Researcher: The site on this glutaredoxin domain-containing protein mixes small nonpolar side chains with charged groups and exposed backbone. How does a nanobody cover such a surface while compensating the polar groups that lose their water?

The target is: MKKLVKFEQPGCTPCAMVSNYLKEELNVPHESVDVTVHPEFAAHYELASVPTVLLLEVAKQEDVIGEELGRSIKFNPEELDELVEKLRS

The starting nanobody is: EVQLVESGGGLVQPGGSLRLSCAASGFTYDYYYESWVRQAPGKGLEWIGVIDDGGGTEYNPSLKSLVTISRDNSKNTLYLQMNSLRAEDTATYYCARIDIYDEGDLYYLSVIWGQGTTVTVSS

Modeller: The structures and outcomes here are computed predictions, plausible but untested by experiment. Residues are numbered sequentially along each chain, without an antibody scheme. At the start, the binder's CDR3 loop lies against target loops around Q9 and A48 to V50, while CDR1, the base of CDR3 and several framework residues meet the largely helical stretch from V35 to A43. Each candidate adds a mutation to the running best and is compared with it.

Researcher: What does L109H in CDR3 do?

Modeller: It brings a large predicted loss. The binder's L109 rests against target V35, A48, S49 and V50, and its backbone hydrogen-bonds to that of A48. With histidine, the binder has no reliably predicted placement, so its new contacts are unknown. A polar ring probably suits this mostly nonpolar patch poorly.

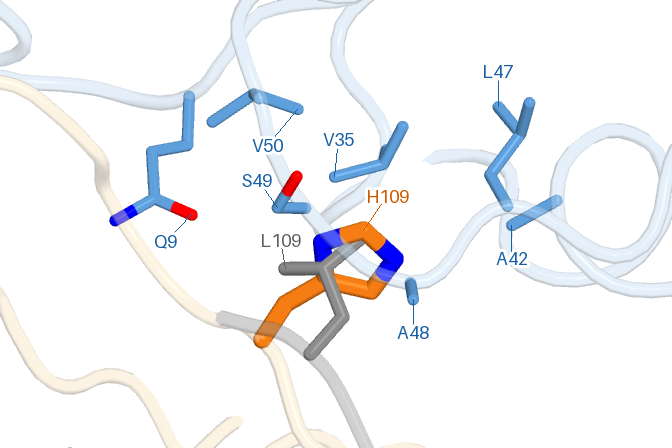
L109H near target V35, A48, S49 and V50, with the old side chain gray, the new one orange and target residues blue. These views use one predicted model apiece and draw its polar contacts as dashes; only those that persist from model to model count as bonds in the text.

Researcher: And I100H, in the same loop?

Modeller: That candidate ranks lower. Isoleucine lies against target Q9, whereas histidine only grazes target T36. The flat, more polar ring seems unable to replace the aliphatic contact, and the starting design remains the running best.

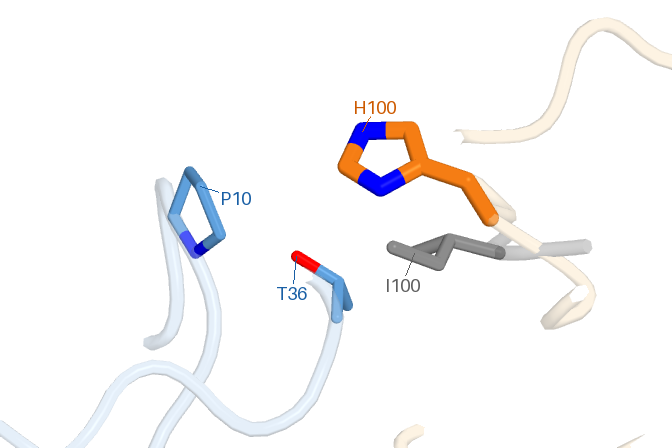
I100H with target P10 and T36, the old binder superimposed on the new pose.

Researcher: What about Y33K in CDR1?

Modeller: It is predicted to improve binding. Tyrosine contacts only target T36. Lysine keeps that contact, adds target V37 and forms a salt bridge with target D34. Its hydrocarbon stem can lie along the surface while its positive tip meets the acid, which plausibly explains the gain. Nearby, binder S35 gains a hydrogen bond to the backbone of target V37, and binder W47 and I98 pick up target E40 and V35, respectively. Y33K is carried forward.

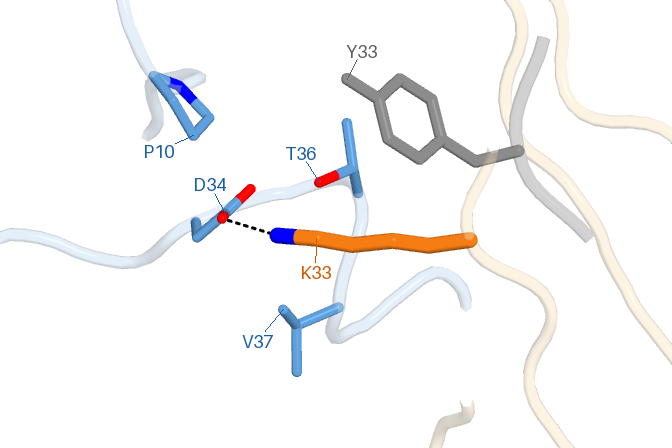
Y33K beside target D34, T36 and V37.

Researcher: How does I98W fare, near the base of CDR3?

Modeller: It is computed to be strongly unfavorable. Isoleucine sits against target V35, T36 and P39, and tryptophan reaches these plus A42. Elsewhere, though, binder I100 loses a contact with target T36, and binder W113 loses target A43. The bulky indole may wedge neighboring parts of the interface apart.

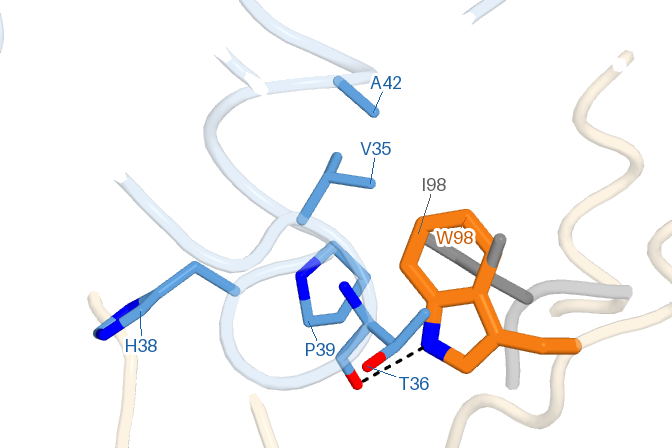
I98W among target V35, T36, P39 and A42.

Researcher: Back in CDR1, what happens with K33V?

Modeller: The result is a predicted loss. Valine retains target T36, but gives up target V37 and the D34 salt bridge. The hydrogen bond from binder S35 also disappears, as do the contacts of binder I98 with target V35 and binder Y107 with target P14. A short, uncharged side chain apparently cannot do lysine's job.

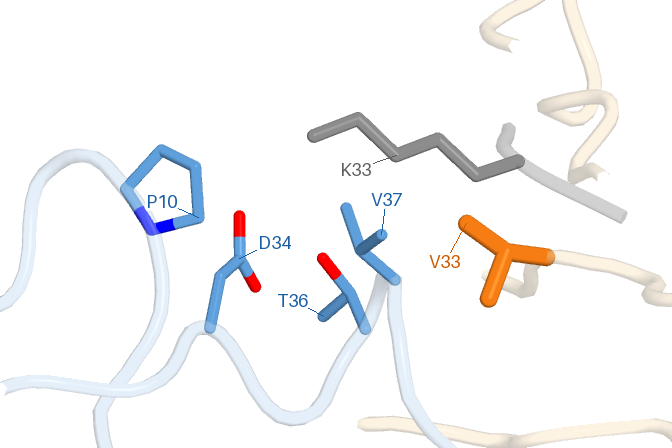
K33V with target D34, T36 and V37.

Researcher: And G104Y, in the middle of CDR3?

Modeller: It is predicted to be neutral. Glycine only brushes target P14, and tyrosine finds no lasting partner, so the ring probably faces solvent. Binder L106 loses target S49 and binder L109 loses target V50, without evident cost. The running best keeps glycine.

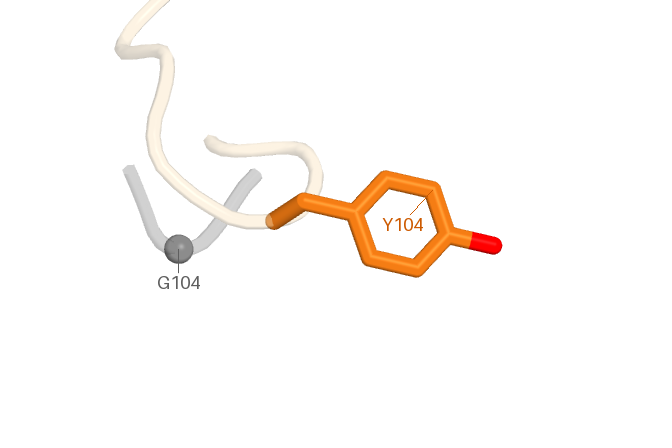
G104Y, with no target residue close enough to be drawn.

Researcher: What comes of Y108K, further along that loop?

Modeller: A predicted gain, and it joins Y33K in the running best. Both tyrosine and lysine make only glancing contact with target A48 and S49, so the contacts do not explain the result. A flexible, charged side chain might suit this edge of the interface better than an aromatic ring, but that is conjecture.

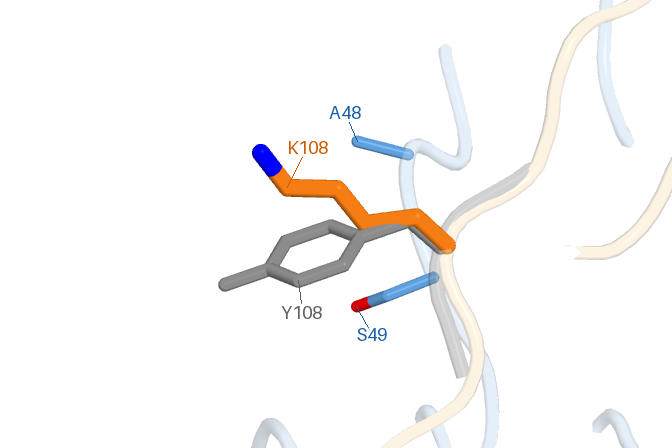
Y108K next to target A48 and S49.

Researcher: How does K33I compare with that design?

Modeller: It ranks far lower. Like valine, isoleucine touches target T36 but offers no charge to target D34. Binder S35 again loses its hydrogen bond, while binder I98 and I100 lose target V35 and Q9, respectively. Nonpolar bulk seems a poor substitute for the ion pair, which may also help seat the neighboring residues.

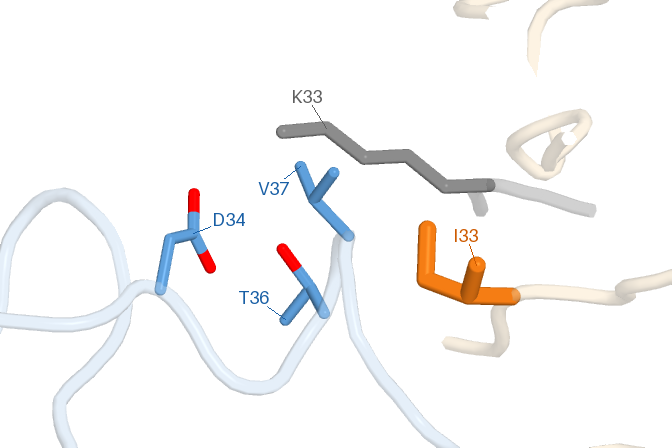
K33I alongside target D34, T36 and V37.

Researcher: What about V111L, toward the end of CDR3?

Modeller: The prediction is essentially unchanged. Valine skims target P39 and A42. The longer leucine settles against target A43, but the binder's framework residue W113 loses target P39. One nonpolar contact appears to be traded for another, and valine stays.

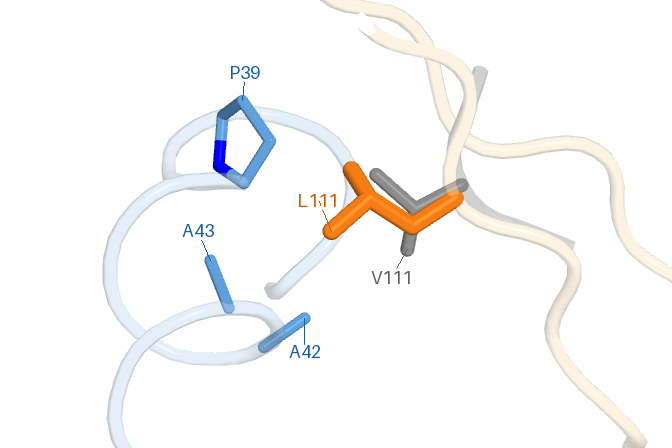
V111L near target P39, A42 and A43.

Researcher: And D105E, also in CDR3?

Modeller: This too is predicted to be neutral. Aspartate forms a salt bridge with target K74, and glutamate preserves it while adding some packing against the same lysine. That flexible partner can presumably accommodate either length of acid. The running best retains aspartate.

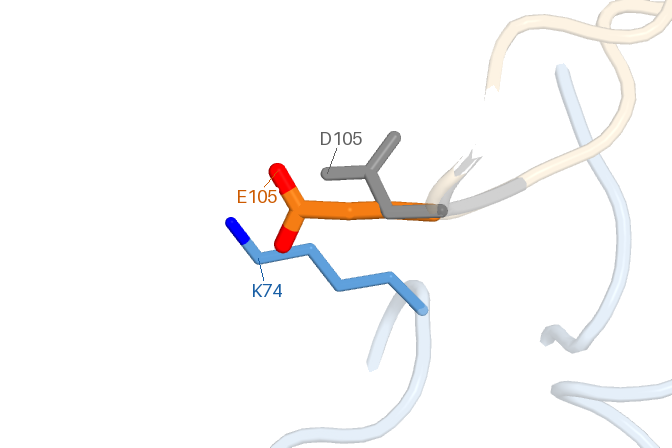
D105E with target K74.

Researcher: What does I100K do?

Modeller: It is predicted to impair binding severely. In the running best, isoleucine contacts target Q9 and T36, whereas lysine holds on to nothing. The binder also loses the S35 hydrogen bond, the contact of I98 with target V35 and the D105 salt bridge. A long, charged side chain without a partner may disturb how the whole loop sits.

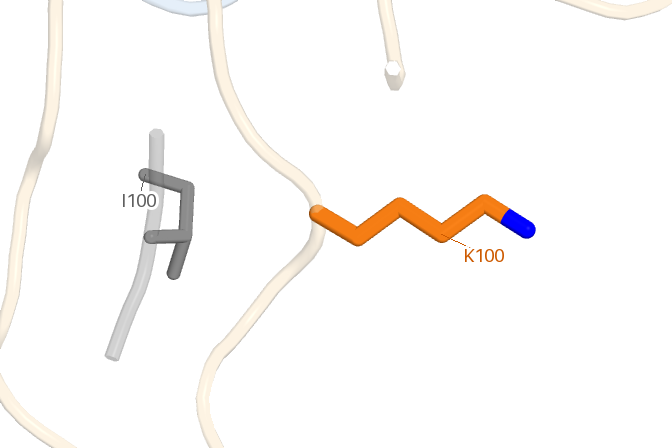
I100K, with the old binder overlaid on the new pose and no target residue near enough to show.

Researcher: How about K108F?

Modeller: That is computed to be unfavorable. Phenylalanine, like lysine, scarcely meets target A48 and S49, so again the contacts offer no explanation. Both aromatic residues seen here rank below lysine, which fits a preference for a well-hydrated side chain without establishing it.

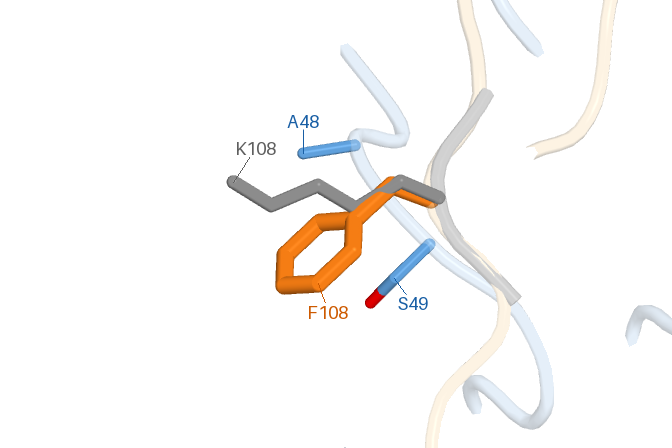
K108F beside target A48 and S49.

Researcher: And L106M, two residues away?

Modeller: It ranks about level with the running best and is not kept. Leucine and methionine both lie against target S49 and K74, and the neighboring binder D105 gains some packing with K74. These similarly sized nonpolar side chains seem to cover the serine and the lysine's stem equally well.

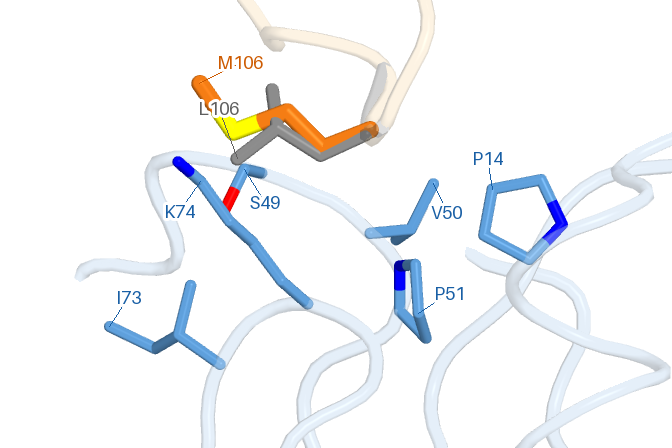
L106M among target S49, V50, P51 and K74.

Researcher: What is the outcome of L109D?

Modeller: It is predicted to be highly deleterious. Leucine at this stage touches target V35, L47, A48, S49 and V50, with its backbone bonded to A48. Aspartate makes no stable contact. The loop appears to slip: binder L106 takes over the backbone bond to A48 and leaves target K74, binder G104 bonds to the backbone of target V50, and binder Y107 loses target Q9 and C12. The likely cause is the cost of burying a charge in a nonpolar patch.

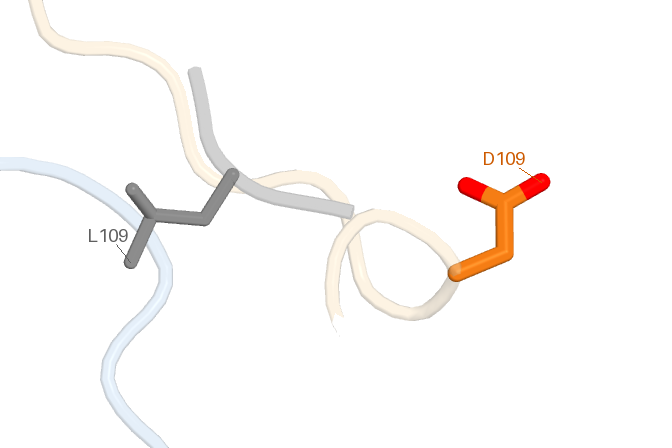
L109D, with the old binder superimposed on the new pose and no target residue within drawing range.

Researcher: And L109Y at the same position?

Modeller: Another large predicted loss. Tyrosine keeps the backbone bond to target A48, touches target V35 and A42, and adds a hydrogen bond to the backbone of V35. However, it gives up leucine's packing along target L47 to V50. Binder S35 also loses its hydrogen bond, and binder A96 and I98 lose target P39 and V35, respectively. The new bond apparently cannot make up for a poorer fit.

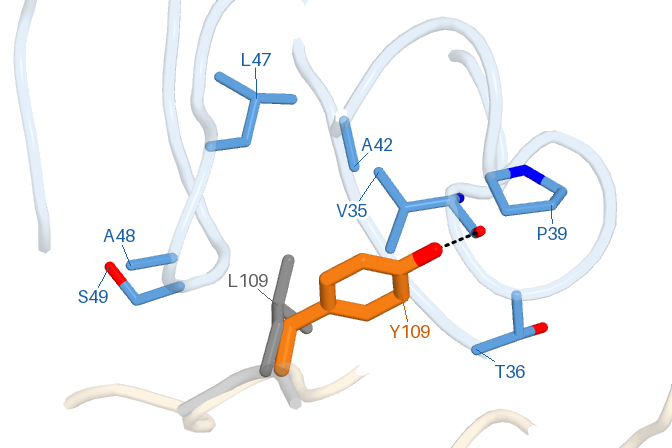
L109Y amid target V35, A42, L47, A48 and S49.

Researcher: How does I100V fare?

Modeller: It ranks higher and is carried forward with Y33K and Y108K. Valine is one carbon smaller and only brushes target Q9 and T36, where isoleucine packs against both. The contacts alone do not account for the gain. Perhaps the smaller branched side chain lets the loop settle with less strain, without the polarity of histidine or lysine.

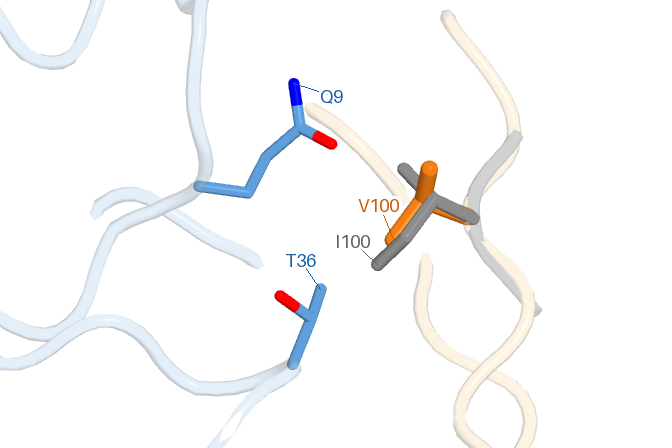
I100V with target Q9 and T36.

Researcher: What about D105L?

Modeller: It is predicted to impair binding. The salt bridge to target K74 is gone, and leucine makes only faint contact with target P14, P51, K74 and F75. Binder Y107 gains a hydrogen bond to the backbone of target G11, but that seems insufficient. Since glutamate is tolerated, the negative charge is probably what matters here.

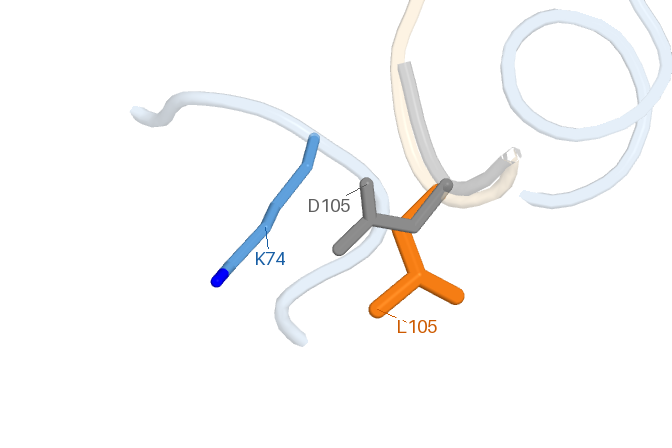
D105L next to target K74.

Researcher: And I98L?

Modeller: This candidate ranks lower. Leucine keeps target V35 and T36 but loses isoleucine's contact with target P39, although the binder's own V37 gains a contact with target E40. The two side chains are isomers, so the result suggests that the position of the branch matters against this helical surface.

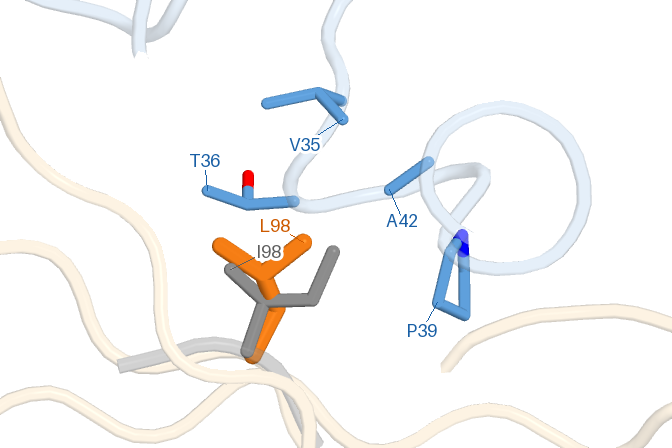
I98L near target V35, T36, P39 and A42.

Researcher: What happens with K33Y, which restores the starting residue?

Modeller: It is computed to be strongly unfavorable. Tyrosine again touches only target T36, giving up target V37 and the salt bridge with D34. Lysine's predicted advantage therefore persists alongside the CDR3 mutations, and lysine stays.

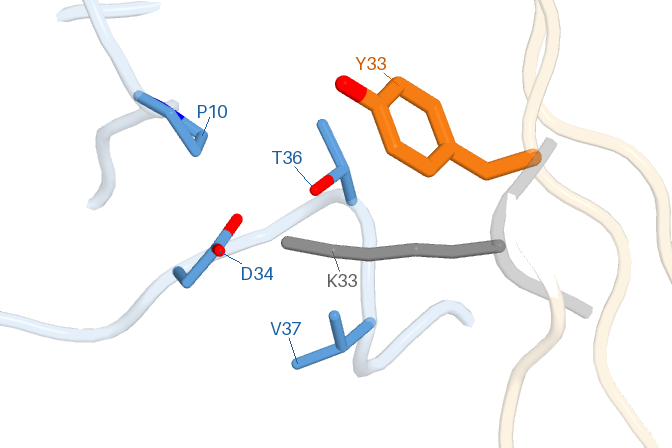
K33Y beside target D34, T36 and V37.

Researcher: Which design is best overall?

Modeller: The one carrying Y33K, I100V and Y108K. It ranks far higher than the start, and its interface is predicted with confidence.

Its sequence is: EVQLVESGGGLVQPGGSLRLSCAASGFTYDYYKESWVRQAPGKGLEWIGVIDDGGGTEYNPSLKSLVTISRDNSKNTLYLQMNSLRAEDTATYYCARIDVYDEGDLYKLSVIWGQGTTVTVSS

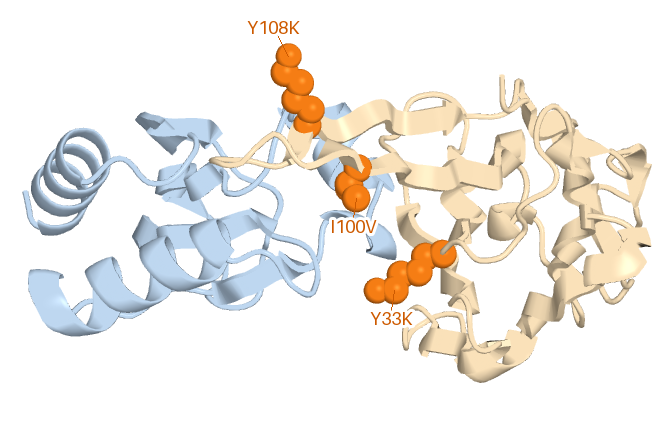
The final complex, with the target pale blue, the binder pale orange and side chains that differ from the start as orange spheres.

Researcher: What does this target want from a binder, then?

Modeller: The predictions favor a closely fitted aliphatic core flanked by paired charges. In the core, binder L109 covers target V35 and L47 to V50, and binder I98 meets target V35, T36 and P39. On the flanks, they favor lysine at binder position 33 for target D34, and either acid at 105 for target K74. Valine is preferred at binder position 100 and lysine at 108, for less certain reasons, while 106 accepts leucine or methionine.

Binder Y107 also carries the modelled interface, against target Q9, C12 and V50, and binder S35 and W47 hydrogen-bond to the backbone of target V37, though no candidate tests alternatives to these three. The predictions argue against polar or aromatic replacements at binder position 109, extra bulk or shifted branching at 98, larger polar residues at 100, aromatic rings at 108, and removing either salt bridge.